# Fitting a minibinder to a bacterial protein-tyrosine phosphatase

The binder covers a surface of a bacterial protein-tyrosine phosphatase made mostly of loops, with a few helical residues alongside.

Target sequence: MKRVLFVCHGNICRSPMAACVLRHLAREKGVEEDALRIDSAATSADELGSPIYPPARRTLEAHGVASDAHRATRLTAKDYDRYDYLLGMDGYNIGNMGRILGKDPQGKVHRLLDFTHNPRDIDDPWYTDDFETTFRDVSEGCEALLAQMGF

Starting minibinder, 92 residues: MSELEIEEIKVEKPPKHDWYPIELLDKKGKKVIRLSLEVLEKYEDGSIKAEVSVAVFDEDSDEPPEAVSEEEAKEIIEKYKDKIAKELKKVL

Backbone model:
Amino acid sequence: MKRVLFVCHGNICRSPMAACVLRHLAREKGVEEDALRIDSAATSADELGSPIYPPARRTLEAHGVASDAHRATRLTAKDYDRYDYLLGMDGYNIGNMGRILGKDPQGKVHRLLDFTHNPRDIDDPWYTDDFETTFRDVSEGCEALLAQMGF
Amino acid sequence: MSELEIEEIKVEKPPKHDWYPIELLDKKGKKVIRLSLEVLEKYEDGSIKAEVSVAVFDEDSDEPPEAVSEEEAKEIIEKYKDKIAKELKKVL
């Protein structure tokens, strides 16, 4: 079993979108449900308990990706041992994850797009209002991640 | 959760995309009830049609928020509906 935690600031846009997309792509590739554990979390408490942000949910649905039941939750130091991949969306997420998780002796912490041939940040659609670009970016990263994990 | 003592109700962020996060704050037990309303329609009499999801969390705990059953959500909304409506009107 591979265990993946996607992380962003509020856990209502980028990270839950990435979780939904990875789950969708894994199903398309015939990956067994017990082969992957996929979760998401926030570096802040700003949106605790919130569902996926409606524009993000609508974007997933428009692409035929099921939106999961989701409640924004906080990243904790205990999560380091619970996951094999702890994946931020941008450099700010990585910095904040370092403050919460501490040292990364096993090299688990990455930006999602670091697995691609074009490592970069995924912009926060809360500010860009561009959920299509976010969807394309998380999809690109999730495809690369599945290949990295051997699926 | 029916035993929560709510002391404050606020809209935590300005509304965007017809979505309204609402916090019911119980500082005594450090519990928070978050209602997330997606407004589908607004009527001329000031009433709204919305979808609501409800979660409960302890702001001092690292435990994940708990989703609330539809029945419990209805009880919470009915109990606080006048205060919720008052706070919503400030931002609608």

All structures and effects on binding described here come from computation, not experiment. Each mutant is compared with the parent sequence, the best design up to that point, and every change is in the binder.

## The sheet face and its flanking loops

What happens with H17K in a loop, S53Q in strand 4 and I84L in the helix?

The mutant ranks better and becomes the parent sequence. Ser53 only grazes target Pro51 and Arg71, whereas the longer Gln53 rests against the proline and hydrogen-bonds to the arginine. That reach may outweigh losing His17's contacts with target Tyr53, Pro55 and Asp129, though no change is tested alone. Lys17 has no steady partner here, nor does either residue at position 84.

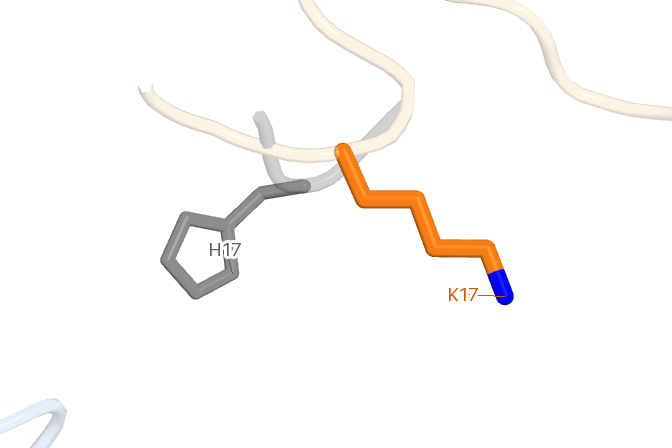
H17K, with the old binder laid onto the new pose; close-ups show old side chains in gray, new ones in orange and target residues in blue, though none is near enough here. Throughout, dashed lines are the polar contacts of just the one model drawn; the text follows the consensus of the predictions, so the two can differ.

How do E51D in strand 4 and the loop change A67L fare?

They rank better, and both are kept. The shorter Asp51 gives up Glu51's salt bridge to target Arg57, while Leu67 lies against target Arg71 as the alanine does. Leucine may cover more of the arginine's hydrocarbon stem, but binder residues 53 to 55 lose contacts with that arginine, so the gain is not clearly explained.

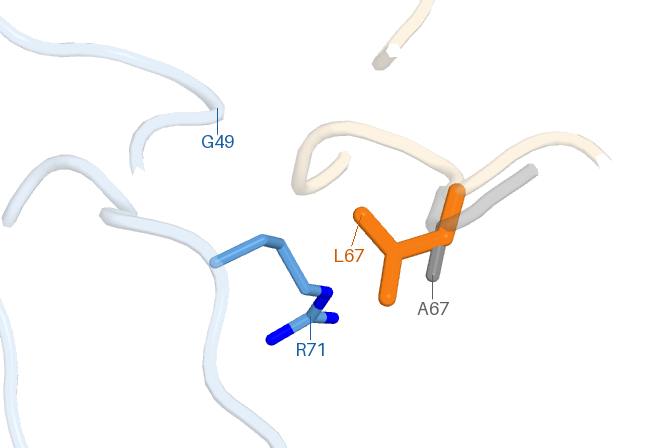
A67L beside target Gly49 and Arg71.

What do R34L and Q53E do in strands 3 and 4?

This mutant ranks far worse, and the parent sequence stays. Binder Arg34 forms a salt bridge with target Glu47 and hydrogen-bonds to the Asp46 backbone, while binder Gln53 bonds to the backbone of target Gly49 and His70. The mutant cannot be placed reliably, plausibly because neither new side chain normally donates hydrogen bonds.

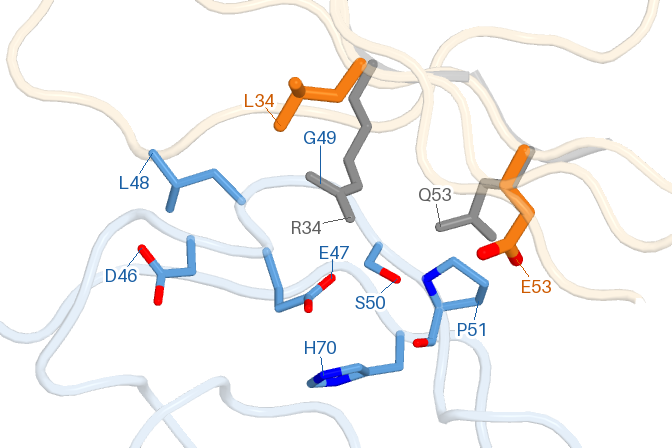
R34L and Q53E laid onto the earlier pose, with target Asp46 through Pro51 and His70.

And E38I in strand 3, combined with the loop changes P65D and L67S?

The combination ranks far worse and is dropped. Binder Glu38 pairs with target Arg57 and Arg58; binder Pro65 nestles against target Leu48, Gly49, Arg71 and Thr73; and binder Leu67 also meets Arg71. No dependable complex emerges. Removing a paired charge while making two nonpolar contacts polar could account for that.

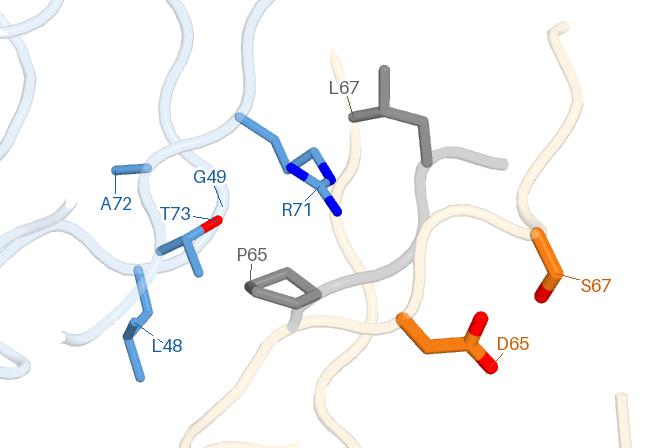
P65D and L67S laid onto the earlier pose, near target Leu48, Gly49, Arg71 and Thr73.

What comes of P14Y in a loop and L37M in strand 3?

The pair ranks better and is carried forward. Neither position touches the target steadily before or after, so direct contacts offer no explanation. Nearby, binder Ser36 moves from target Pro51 to hydrogen-bond with Ser50, and binder Arg34 loses some contact with target Gly49 and Ser50.

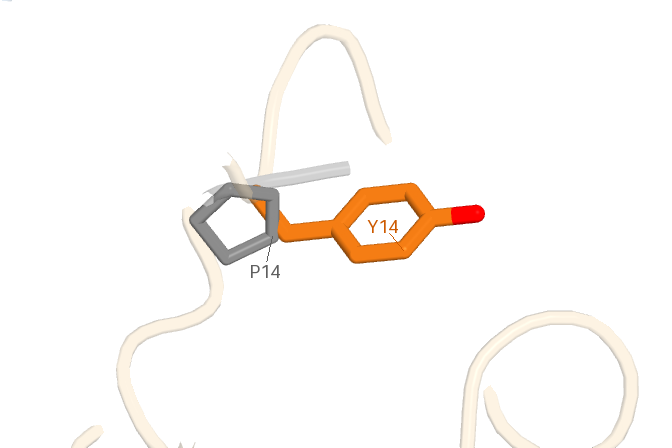
P14Y, with no target residue near enough to draw.

How does the loop after strand 4 respond to P64A and P65Q?

The mutant ranks far worse, so both prolines stay. Ala64 loses Pro64's contact with target Thr73. Gln65 touches target Gly49 and Arg71 but lacks Pro65's contact with Leu48 and its backbone hydrogen bond to Arg71. Binder Gln53 also loses its bonds to the target backbone. Proline restricts backbone motion, so the pair may hold this loop in a shape that fits.

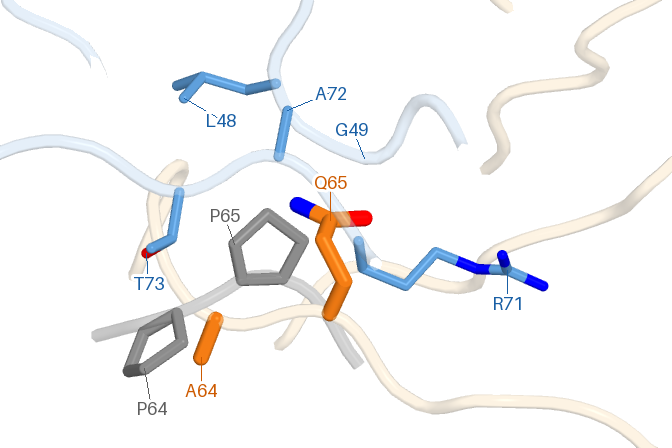
P64A and P65Q beside target Leu48, Gly49 and Arg71 through Thr73.

Where does R34T rank when joined by the loop change F57K?

Far worse, and neither change is kept. In the parent sequence, Arg34 pairs with target Glu47 and hydrogen-bonds to Ser50 and the backbone of Asp46 and Leu48, while binder Phe57 leans on Leu48. The mutant has no trustworthy placement. Threonine is probably too short for that network, and lysine is a poor substitute for a nonpolar ring.

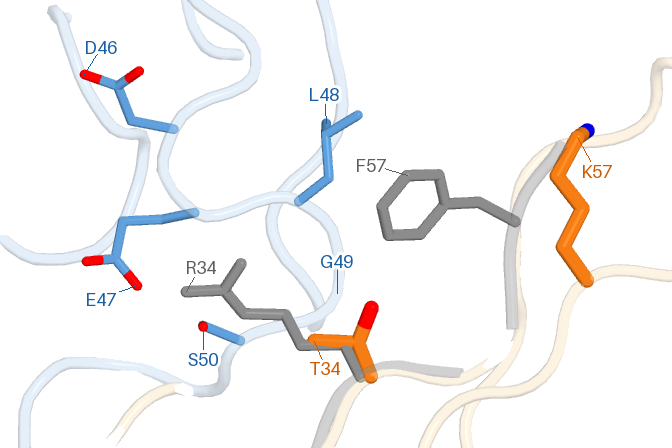
R34T and F57K laid onto the earlier pose, with target Asp46 through Ser50.

What about P15A, R34K, E38K and F57Y together?

They rank far worse and are discarded, with the binding geometry left uncertain. Binder Pro15 has no steady contact to lose, and Tyr57 retains a ring that could meet target Leu48. Lys34 keeps the charge suited to target Glu47 but lacks arginine's broad hydrogen-bonding head, while Lys38 reverses the charge facing target Arg58. The lysines are the likelier causes, though neither is isolated.

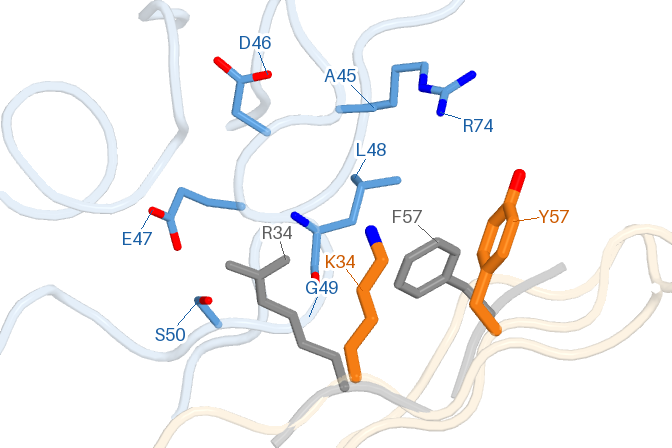
R34K and F57Y laid onto the earlier pose, with target Ala45 through Ser50 and Arg74.

## The acidic target loop and the surface beside it

What is the effect of I9V in strand 1 with the loop changes D18N, K31R and E44K?

This mutant ranks better, and all four changes enter the parent sequence. Lys31 has no lasting target contact, but Arg31 hydrogen-bonds to the backbone of target Ala45 and Asp46, as binder Arg34 gives up its bonds to the target backbone. The other changed positions have no steady partners before or after. Arginine's ability to span neighboring carbonyls is a plausible, unproven source of the gain.

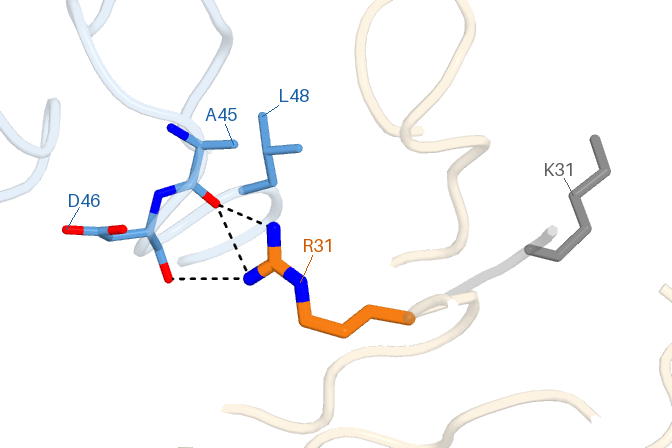
K31R near target Ala45, Asp46 and Leu48, with the old binder laid onto the new pose.

How does a mutant carrying S36A, E38D, A55E and P64R compare?

It ranks far worse and is set aside, yielding no credible complex. In the parent sequence, the small Ser36 and Ala55 sit against target Pro51 and Gly49 respectively, and Pro64 meets target Arg71 and Thr73. Glu55 may crowd that close fit, Arg64 may repel target Arg71, and Asp38 may fall short of target Arg58.

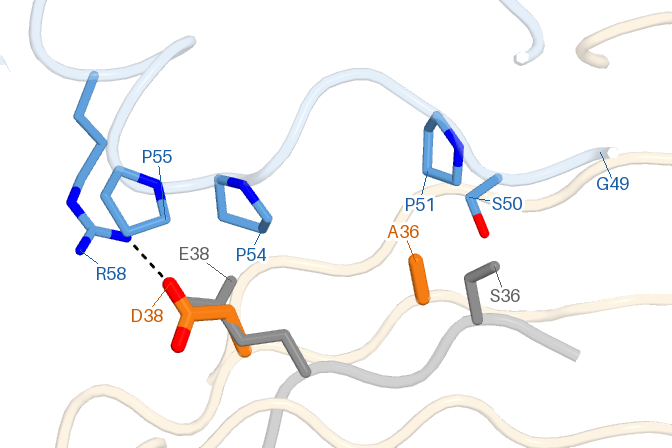
E38D and S36A with target Ser50, Pro51, Pro54 and Arg58.

What follows from R31Y and E38R?

The pair ranks far worse, leaving the parent sequence unchanged. Tyrosine is unlikely to reproduce Arg31's bonds to target Ala45 and Asp46, and Arg38 would replace the salt bridge to target Arg58 with like charges. Both explanations are inferences, since the mutant's position on the target is unresolved.

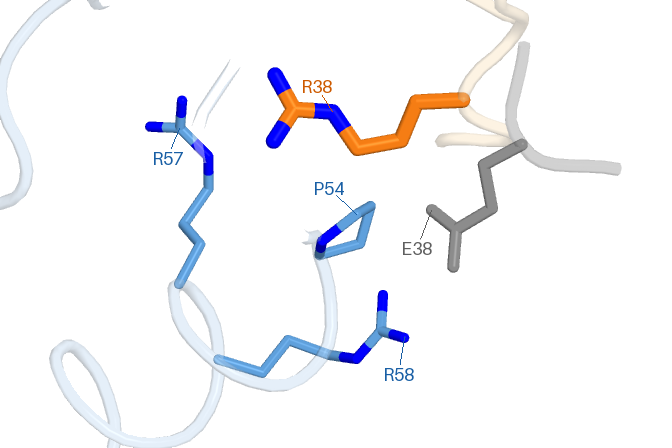
E38R laid onto the earlier pose, near target Pro54, Arg57 and Arg58.

How do R34I and S36V fare with the loop changes E59N and L67D?

Together they rank far worse, give no reliable placement and are not retained. Ile34 cannot form the salt bridge to target Glu47, Val36 adds a branch beside target Pro51, and Asp67 removes nonpolar surface facing target Arg71. Binder Glu59 bonds to target Arg74 through backbone, so its replacement is harder to judge.

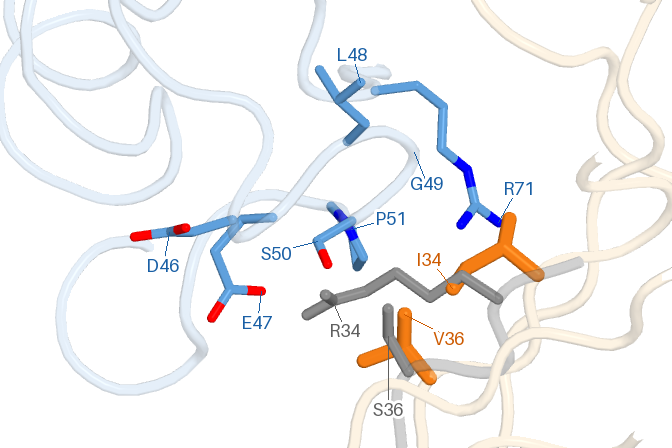
R34I and S36V with target Asp46 through Pro51 and Arg71.

What do the two loop changes R31L and E59D bring?

A mutant that ranks far worse and goes no further. Leu31 merely brushes target Leu48 in place of Arg31's hydrogen bonds, and Asp59 loses the link to target Arg74. Binder Arg34 regains bonds to the target backbone but loses its salt bridge to Glu47, suggesting that the disturbance spreads beyond the changed sites.

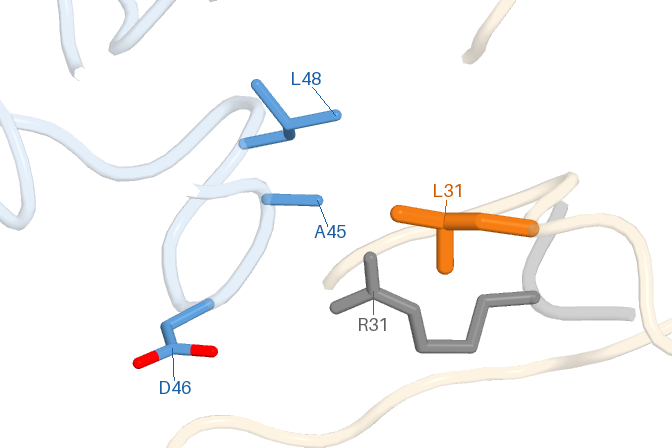
R31L beside target Ala45, Asp46 and Leu48.

## The binder's proline pair and tryptophan

What happens when the prolines are changed by P64Y and P65V?

The mutant ranks far worse and is dropped. The binder shifts: Tyr64 meets target Gly49 instead of Arg71 and Thr73, and Val65 holds none of Pro65's contacts. New hydrogen bonds form to target Glu47, but binder Arg31 loses its own to the target backbone. This again fits a role for the prolines in seating the binder.

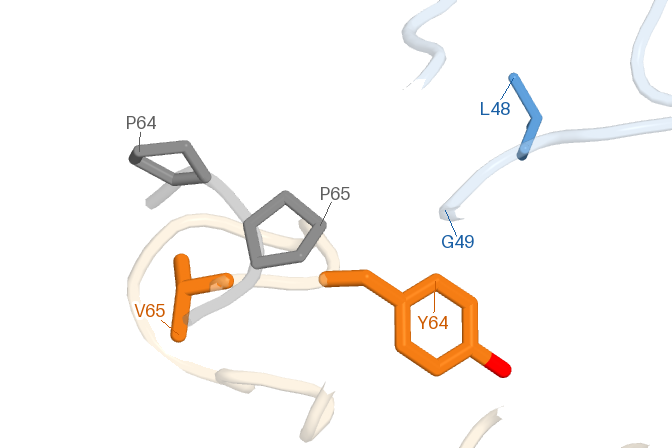
P64Y and P65V near target Leu48 and Gly49, with the old binder laid onto the new pose.

Where do W19Q in strand 2 and S36D leave the design?

It ranks far worse, so neither is adopted. Binder Trp19 spreads across target Pro51, Tyr53, Pro54 and Trp126, a patch of rings that glutamine probably cannot cover. Asp36 would also put a charge against target Pro51. No convincing bound structure is available to separate these effects.

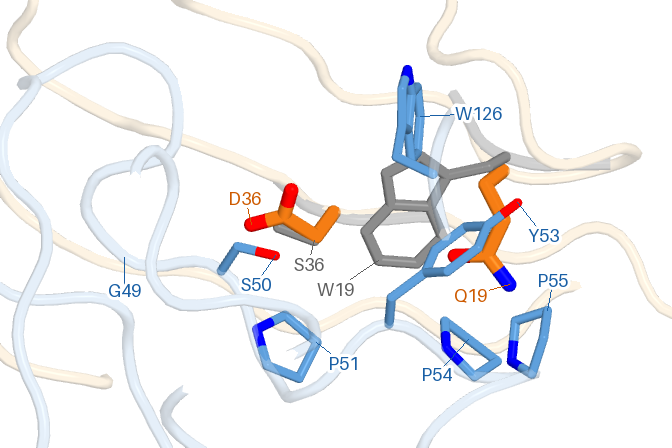
W19Q and S36D laid onto the earlier pose, with target Pro51, Tyr53, Pro54 and Trp126.

What if the changes are instead W19M, R31W and S36Y?

This mutant also ranks far worse and is rejected, with no well-defined complex. Met19 is nonpolar but lacks tryptophan's flat face, Trp31 sacrifices arginine's charge and most of its hydrogen-bond donors, and Tyr36 may be too bulky beside target Pro51. Any of them could contribute.

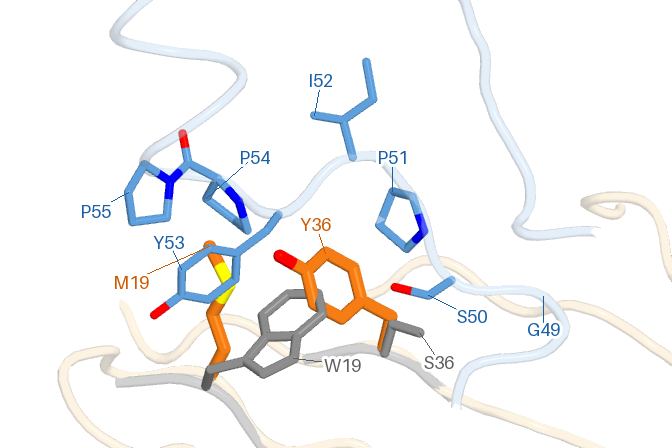
W19M and S36Y laid onto the earlier pose, with target Gly49 through Pro55.

How does E38M fare alongside P65E?

The pair ranks far worse, and the parent sequence stands. Met38 lies against target Tyr53 and Pro54 but cannot form the salt bridge to Arg58, while Glu65 only skims target Arg71. The binder shifts and its Gln53 loses the bonds to target Gly49 and His70. The added nonpolar contact apparently does not compensate.

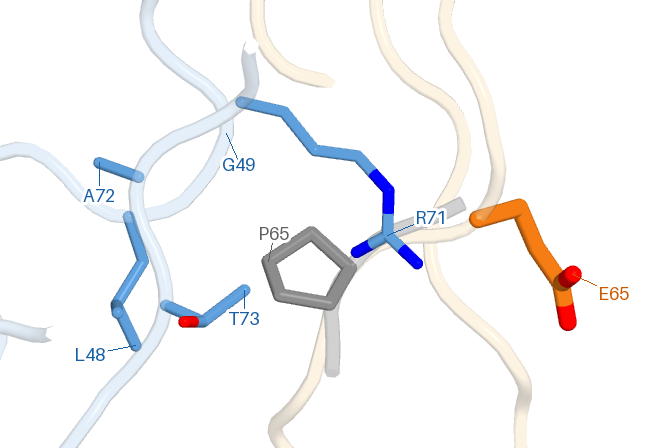
P65E with target Leu48, Gly49 and Arg71 through Thr73.

## The whole interface

The best design overall carries I9V, P14Y, H17K, D18N, K31R, L37M, E44K, E51D, S53Q, A67L and I84L. It ranks far better than the start, and its interface is predicted with confidence. In this model, binder Tyr14 and Lys17 both reach target Trp126, although neither does so steadily when first introduced.

Final sequence: MSELEIEEVKVEKYPKKNWYPIELLDKKGKRVIRLSMEVLEKYKDGSIKADVQVAVFDEDSDEPPELVSEEEAKEIIEKYKDKLAKELKKVL

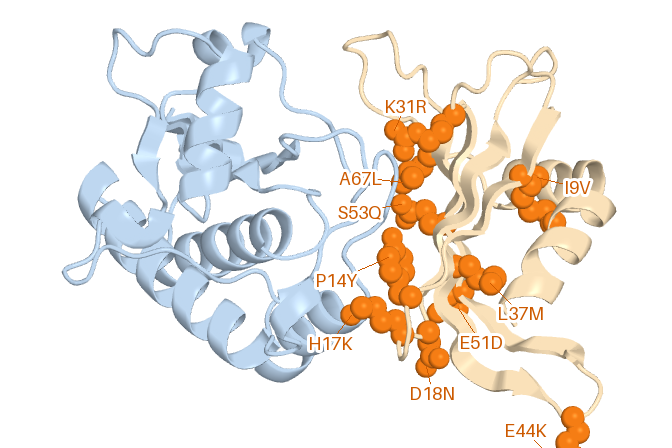
The final complex, with the target pale blue, the binder pale orange and side chains that differ from the start as orange spheres.

The predictions favor hydrogen-bond donors along the target's loop from Ala45 to Ser50: arginines at binder positions 31 and 34, and glutamine at 53. They also favor tryptophan at 19 over the target's proline and aromatic patch, glutamate at 38 opposite target Arg58, and small residues at 36 and 55. Prolines at 64 and 65, flanked by nonpolar Phe57 and Leu67, complete the binder's contact around target Leu48 and Arg71.

They disfavor removing those arginines, shortening Glu38 or altering its charge, adding bulk or charge at the small positions, and replacing the tryptophan or the proline pair. Because every mutant combines changes, the case is strongest for positions that recur among the far worse mutants, especially 34, 38 and 65.